User: The target is the TonB C-terminal domain-containing protein from Roseicyclus, possibly just one domain of it.

Target sequence: MHISPLLTALALGLVTSLSLGQQAIGQAIRPCEGLIDITMISEPWDSYSRSYAEGAIRLFEAYVAPTMAAGAVIGILHPLPGDPYPTRVCTAVLHADPANPFFAEALVSRTTASYDPARGLTLRVPVSFPDFRQPIPAVEITINQATGQVSAR

Starting minibinder: QPVVSQGDARFIYRIAEALFEYMEEEGLTDLSPESLRAALHEILAEEHRERLRRTVRKYRTPEGLEEFRELAAEVNPEGADSFVAALRLVAAE

The predicted pose of the binder on its target:
């Protein structure tokens, strides 16, 4: 009795799906609420935050986990379109791996910035992980003040 | 009040932690500054060594170096003096 072609096709489809689901780990974006409070912002604030867009956007590091191993997140204060007052919202950027969501460090003082009229402000924030044999990659965060959209890669 | 910033202190502490963990894992018992410097080259990629060099140069005062020693002593009291000496060798590169 031969194994049907249908059973073979299901097995191959399952393997293919698993392979595709593991190709990349990116960044996660969420509200600061329930993650960052003001006491977690790294001290001194002048060294661990920077302003952009004439004060409309602020980048900072917060240390949100009680351990020293990896507990850093990136925080962004930014406006929303249509607000008649200069009220800002807070957006957090993390590693997208839910088992290891925090950076070891976010190097705010080494951040570079560029502006594209179509996309908005892009911040390249160097981040480190616990393994010092690895390089220090940059997280690219784009803030579009016209739409209020924040994205990261 | 500390003279070493919170972020730079975390960096130095984590380097000491990684260094002495590496020494233990490899069975390396020589805590001389040159042995620790060689181990630092083994465990730190170039970008981290460059940052370490800049960080040590930034705080190369008696007060800053004492803070580095105190951080290392939390990890390995016996190796803390040699650790600071090794950092000074790295800074001279």
């Amino acid at each position: 009795m031969h194994i049907s072609p249908l059973l073979t096709a299901l097995a191959l489809g399952l393997v293919t799906s698993l392979s595709l689901g593991q190709q990349a780990i990116g960044q996660a974006i969420r509200p600061c609420e329930g993650l960052i409070d003001i006491t977690m912002i790294s001290e001194p604030w002048d060294s661990y935050s920077r302003s952009y867009a004439e004060g409309a956007i602020r980048l900072f590091e917060a240390y949100v986990a009680p351990t020293m191993a990896a507990g850093a997140v990136i925080g962004i204060l930014h406006p929303l379109p249509g607000d008649p007052y200069p009220t800002r919202v807070c957006t957090a950027v993390l590693h997208a791996d839910p088992a290891n969501p925090f950076f070891a460090e976010a190097l705010v003082s080494r951040t570079t910035a560029s502006y594209d009229p179509a996309r908005g402000l892009t911040l390249r924030v160097p981040v480190s992980f616990p393994d010092f044999r690895q390089p220090i990659p940059a997280v690219e965060i784009t803030i579009n003040q016209a739409t209020g959209q924040v994205s990261a890669r | 009040q500390p003279v070493v910033s919170q972020g730079d202190a975390r960096f130095i502490y984590r380097i000491a932690e990684a260094l002495f963990e590496y020494m233990e894992e490899e069975g390396l018992t020589d805590l001389s500054p040159e042995s620790l410097r060689a181990a630092l080259h083994e465990i730190l990629a170039e970008e981290h060594r460059e940052r370490l060099r800049r960080t040590v140069r930034k705080y190369r005062t008696p007060e800053g170096l004492e803070e580095f020693r105190e951080l290392a002593a939390e990890v390995n009291p016996e190796g803390a003096d040699s650790f600071v000496a090794a950092l000074r060798l790295v800074a001279a590169e």

All structures and outcomes here come from computational prediction, and no binding has been measured.

The first variant is F11L+A45V. Binder F11, in helix 1, rests against target F132, while loop residue A45 forms a backbone-to-backbone hydrogen bond with F132 and touches target R133. How does this affect the modelled bound state?

Reply: It is predicted to be stabilised, so both changes carry forward. L11 and V45 keep the same contacts, while binder S5 now meets target P44 and binder R51 meets target L107. The hydrophobic fit around F132 may improve, but neither change can be credited alone.

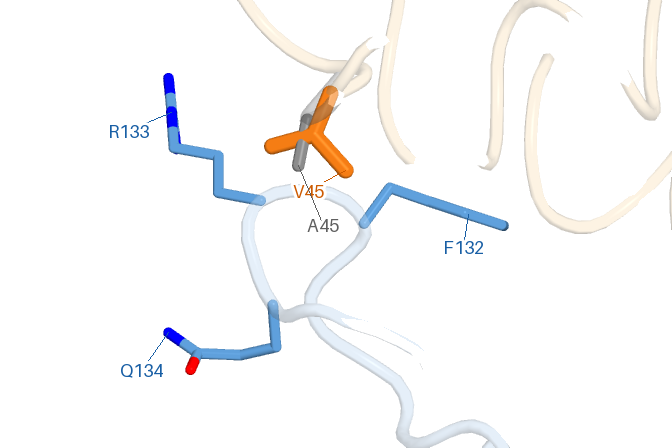
A45V beside target F132, R133 and Q134, with the old side chain gray, the new one orange and target residues blue. Throughout, dashed lines are the polar contacts of just the one model drawn; the text counts only contacts that most of the models share.

User: Binder R54, in helix 3, has no consistent target contact. Is R54E predicted to bind worse than the best design so far?

Reply: No, it is predicted to bind better, and it stays in. E54 forms a salt bridge with target R110. The likely benefit is putting a negative charge beside that arginine in place of a positive one.

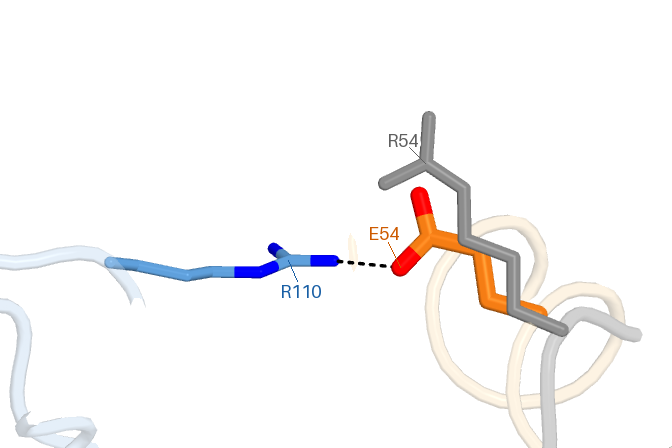
R54E with target R110.

User: Binder D8, in helix 1, grazes target Y48, and loop residue L44 lies against target F132. Would D8E+L44G be expected to hold the target more firmly?

Reply: No, far less firmly in the prediction, so the pair is dropped. E8 makes a backbone hydrogen bond to Y48, but G44 only skims F132 and target R133. Glycine probably uncovers the aromatic ring and loosens the loop, though D8E may contribute.

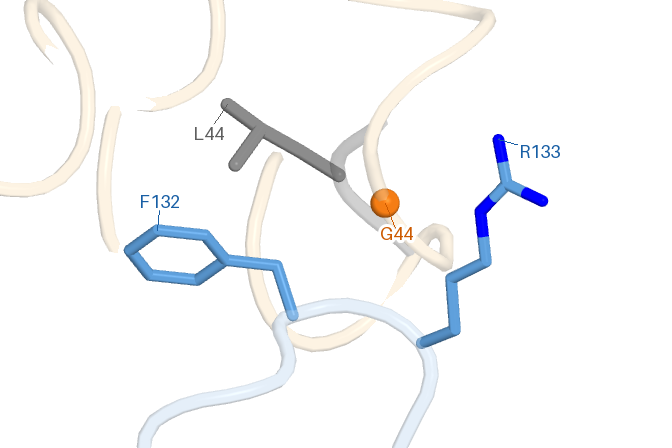
L44G with target F132 and R133.

User: Binder H48, in helix 3, contacts target F132 and I136 and hydrogen bonds to the backbone of target Q134. What happens to binding with H48D?

Reply: Predicted binding falls sharply, so histidine stays. D48 keeps only the F132 contact, and binder E47 loses its hold on target P135 and the I136 backbone. Aspartate is probably too short to bridge these residues, and its charge suits their hydrophobic surface poorly.

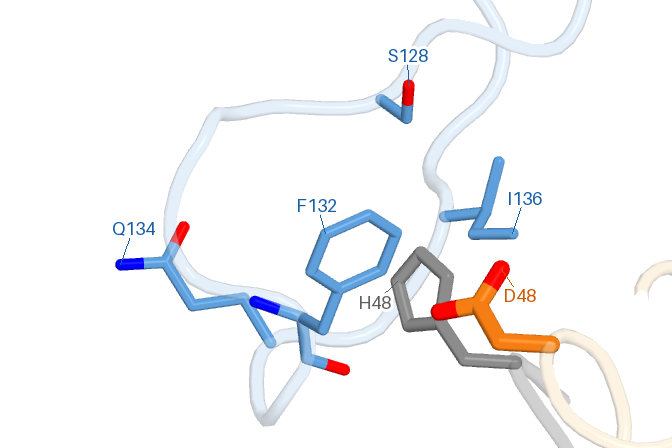
H48D with target S128, F132, Q134 and I136.

User: Binder L44 covers target F132, and E47, in helix 3, touches target P135 and I136 and hydrogen bonds to the I136 backbone. What does L44E+E47P do to the bound state?

Reply: The model has it strongly destabilised, and neither change is kept. E44 hardly reaches F132, and P47 retains only the contact with I136. Losing hydrophobic cover and losing the hydrogen bond could each be responsible.

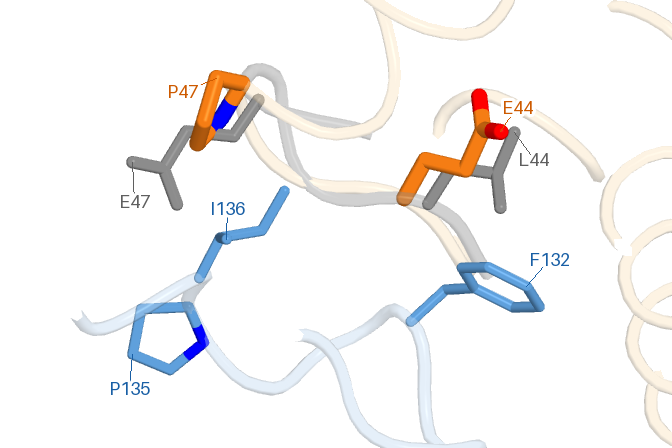
L44E+E47P with target F132, P135 and I136.

User: Binder E42, in helix 2, only brushes target R133. Is E42D a weaker binder in the model?

Reply: No, the two are predicted to be comparable, and E42 remains. D42 is just as marginal to R133, so shortening the side chain while keeping its charge seems to matter little here.

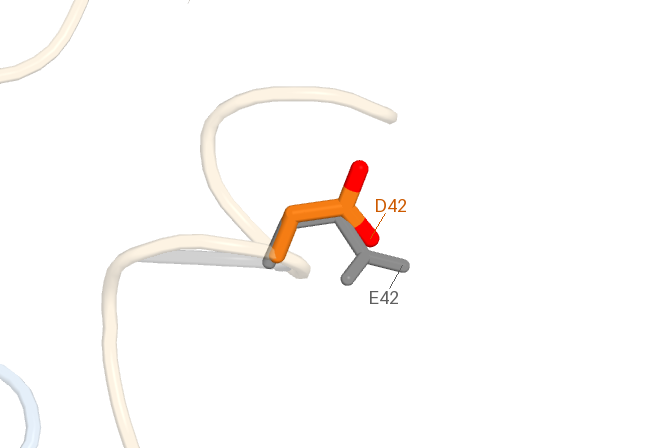
E42D, with no target residue near enough to be drawn.

User: Binder E47 lies along target P135 and I136, with its hydrogen bond to the I136 backbone. Would E47D give a firmer predicted grip?

Reply: Yes, the computed grip is firmer, and D47 joins the best design so far. It makes the same contacts. Elsewhere, binder R14 gains target A69 and binder R51 moves clear of target R110's like charge, although binder D8 approaches the similarly charged target E105. The shorter acid may seat helix 3 better, but the contacts give no clear explanation.

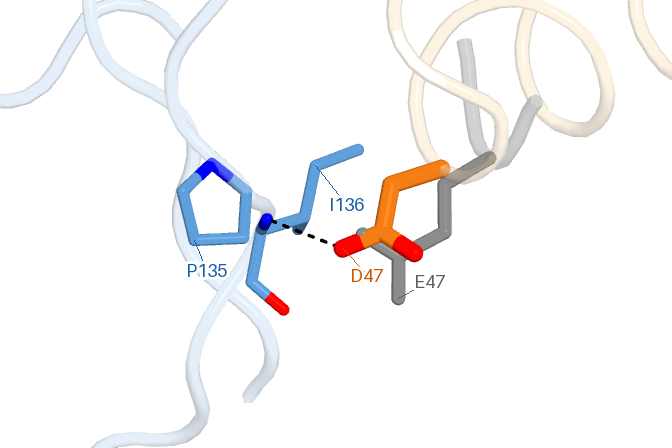
E47D with target P135 and I136.

User: Binder G7, in helix 1, sits at the edge of contact with target Y48. What happens to binding with G7A?

Reply: It is predicted to drop steeply, so glycine stays. A7 presses against Y48, and binder S5 loses its hydrogen bond to that tyrosine. Even a methyl group may be enough to push this end of the helix out of place.

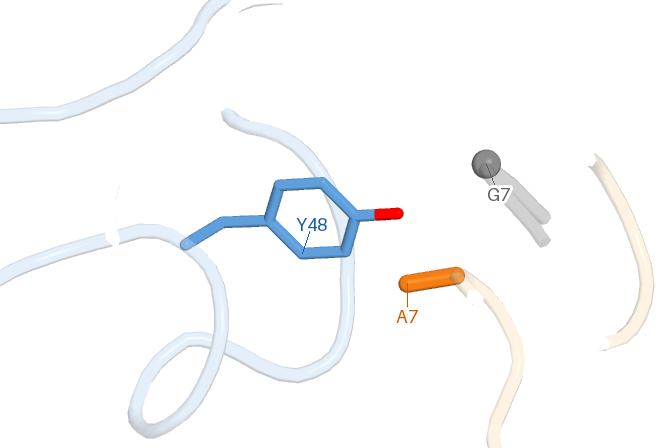
G7A with target Y48.

User: Binder D8 is near the like charge of target E105, and binder E54 pairs with target R110. How does D8V+E54K affect the bound state?

Reply: It is greatly destabilised in the prediction, and the pair is discarded. V8 just grazes target Y48, and K54 has no lasting contact. Trading the salt bridge for a positive charge near R110 plausibly outweighs any relief at position 8, though the effects are not separated.

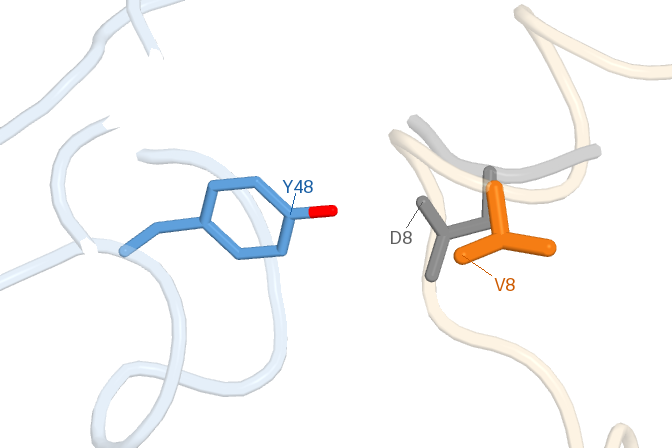
D8V with target Y48.

User: Binder I15, in helix 1, and H48 both flank target F132, with H48 also reaching target I136 and the Q134 backbone. Is I15T+H48S predicted to bind worse?

Reply: Yes, predicted binding is much worse, so both stay as they were. T15 almost loses F132. S48 touches it and hydrogen bonds to its backbone, but gives up Q134 and I136. Two smaller, polar side chains probably leave the ring poorly enclosed.

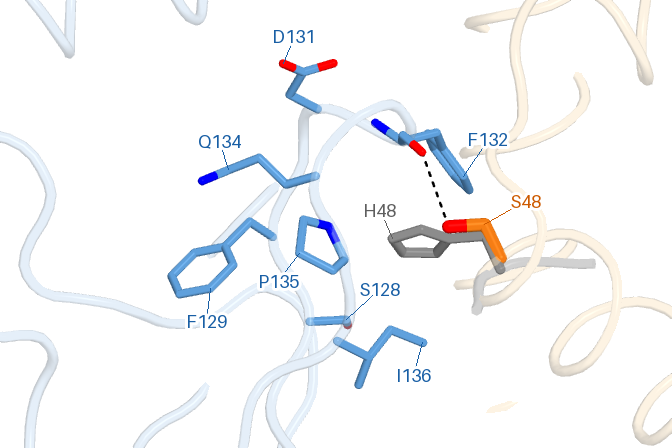
H48S with target S128, F129, D131, F132, Q134, P135 and I136.

User: Binder R14, in helix 1, leans on target A69 and F132 and hydrogen bonds to the backbones of target F129 and P130. Would R14L hold on more firmly?

Reply: No, it is expected to hold far less firmly, and arginine stays. L14 preserves the A69 and F132 contacts but makes neither hydrogen bond. This suggests that arginine's polar tip is needed to anchor the target loop.

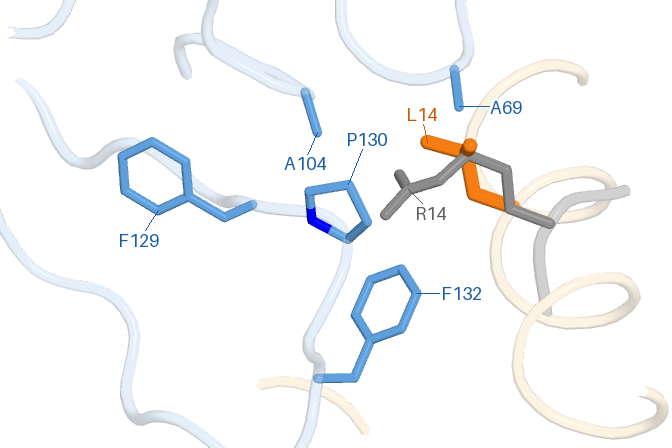
R14L with target A69, A104, F129, P130 and F132.

User: What happens to binding with E54A, given that binder E54 forms the salt bridge to target R110?

Reply: It goes down in the prediction, so E54 is retained. A54 makes no regular contact, and binder R51 is again close to R110's positive charge. Since both arginine and alanine fare worse than glutamate, the salt bridge itself probably helps.

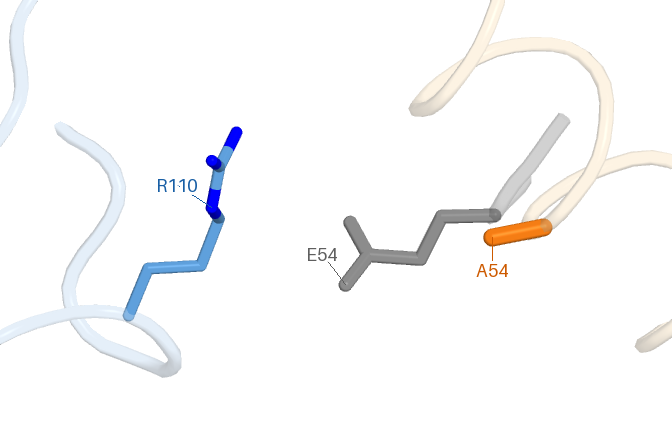
E54A with target R110.

User: Binder R10, in helix 1, lies against target Y63. What is the effect of R10I on the bound state?

Reply: The prediction is a large destabilisation, so R10 stays. I10 finds no stable partner, and the contacts from binder S5 to target Y48 and binder R14 to target A69 disappear. The shorter, branched isoleucine probably cannot reach the tyrosine ring, leaving helix 1 less well held.

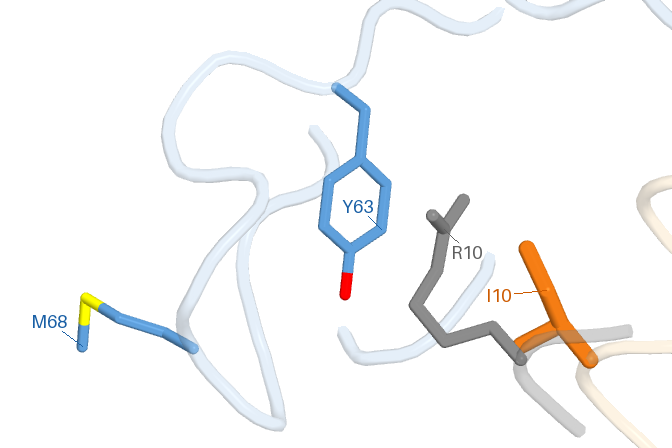
R10I with target Y63 and M68.

User: Binder L11 and L44 both sit against target F132. Is L11N+L44I modelled as worse than the best design so far?

Reply: Yes, it is predicted to bind worse, and both leucines remain. I44 still touches F132, whereas N11 leaves it and hydrogen bonds to target E105. That bond may not repay the lost hydrophobic contact, though isoleucine's different shape could also cost something.

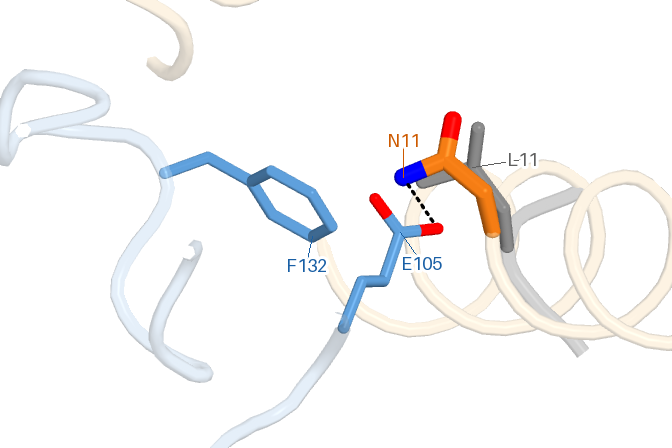
L11N with target E105 and F132.

User: Binder D47 touches target P135 and I136 and hydrogen bonds to the I136 backbone. Would D47N tighten the predicted hold?

Reply: No, the modelled hold is much weaker, so aspartate stays. N47 touches both residues but loses the hydrogen bond. As the side chains are nearly the same size, the charged carboxylate is probably what counts, being a stronger hydrogen bond acceptor than the amide.

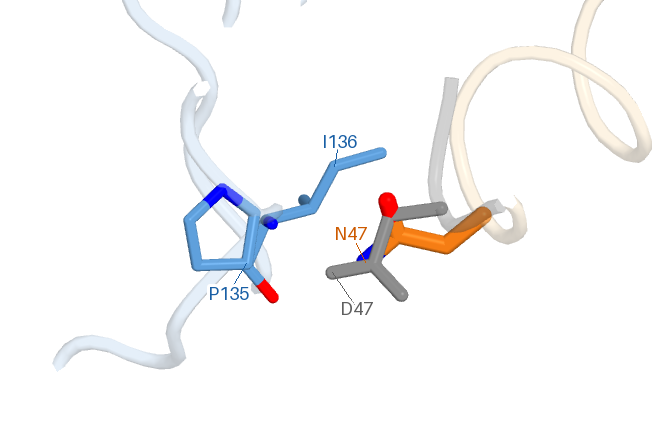
D47N with target P135 and I136.

User: Binder D8 is close to target E105, and binder L11 contacts target F132. What happens to binding with D8E+L11F?

Reply: It is computed to fall a long way, and neither change is adopted. E8 makes a backbone hydrogen bond to target Y48, and F11 still contacts F132, so the contacts do not explain the drop. Either larger side chain might disturb how helix 1 sits.

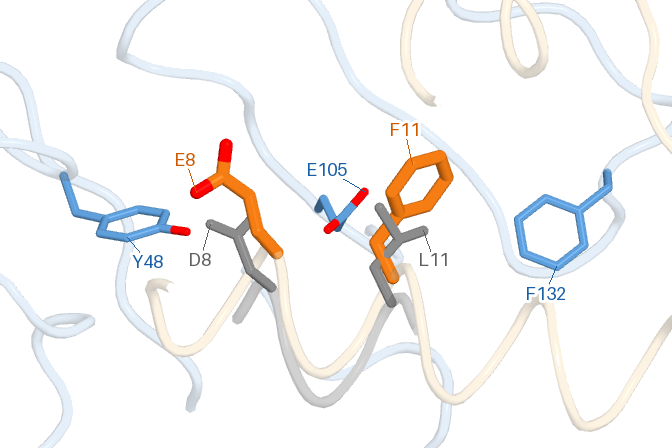
D8E+L11F with target Y48, E105 and F132.

User: Binder R14 touches target A69 and F132 and bonds to the F129 and P130 backbones. Binder R51, in helix 3, forms a salt bridge with target E105 and touches target L107. How does R14W+R51N affect the bound state?

Reply: It is predicted to be heavily destabilised, so both arginines stay. W14 keeps only A69, while N51 instead hydrogen bonds to target R110 and touches target I136. The lost backbone bonds and the lost salt bridge are both plausible causes.

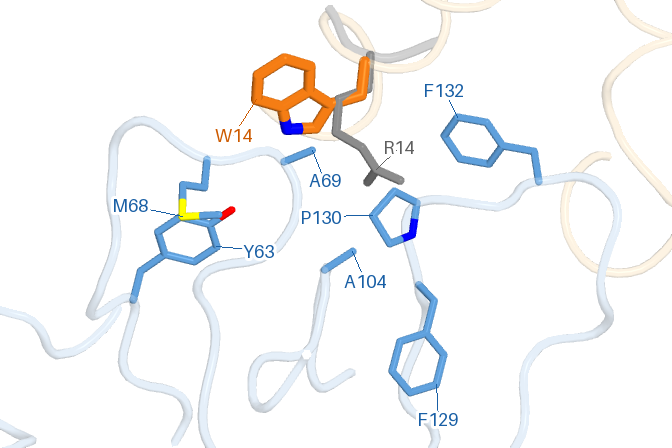
R14W with target Y63, M68, A69, A104, F129, P130 and F132.

User: Which design is best overall, and what does this target want from a binder?

Reply: The best carries F11L+A45V+E47D+R54E. It is predicted to bind far better than the starting design, with a confidently modelled interface.

Final sequence: QPVVSQGDARLIYRIAEALFEYMEEEGLTDLSPESLRAALHEILVEDHRERLRETVRKYRTPEGLEEFRELAAEVNPEGADSFVAALRLVAAE

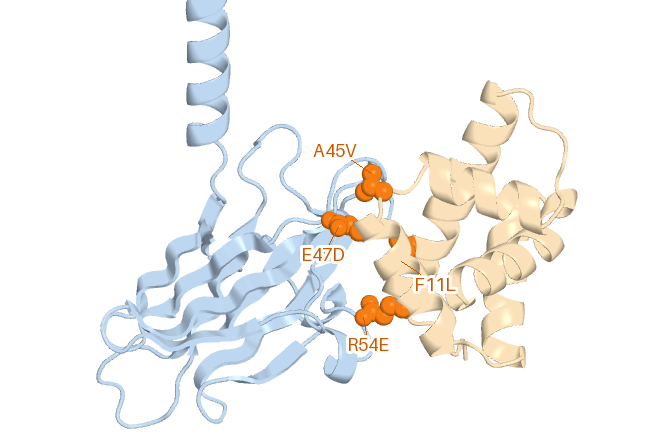
The final complex, with the target pale blue, the binder pale orange and side chains that differ from the start as orange spheres.

The predictions favor enclosing target F132 with hydrophobic binder residues L11, I15, A18 and L44, backed by R14 and H48. They also favor hydrogen bonds along that target loop's backbone: binder R14 to F129 and P130, V45 to F132, H48 to Q134, and an acid at 47, preferably aspartate, to I136.

Around this core, they favor opposite charges, with binder R51 facing target E105 and binder E54 facing target R110. Helix 1 does best with long R10 against target Y63 and tiny G7 beside target Y48.

The changes to avoid, on these predictions, are those that strip cover from F132, break the bonds to the target loop's backbone, add bulk at binder position 7 or remove the acid at binder position 54.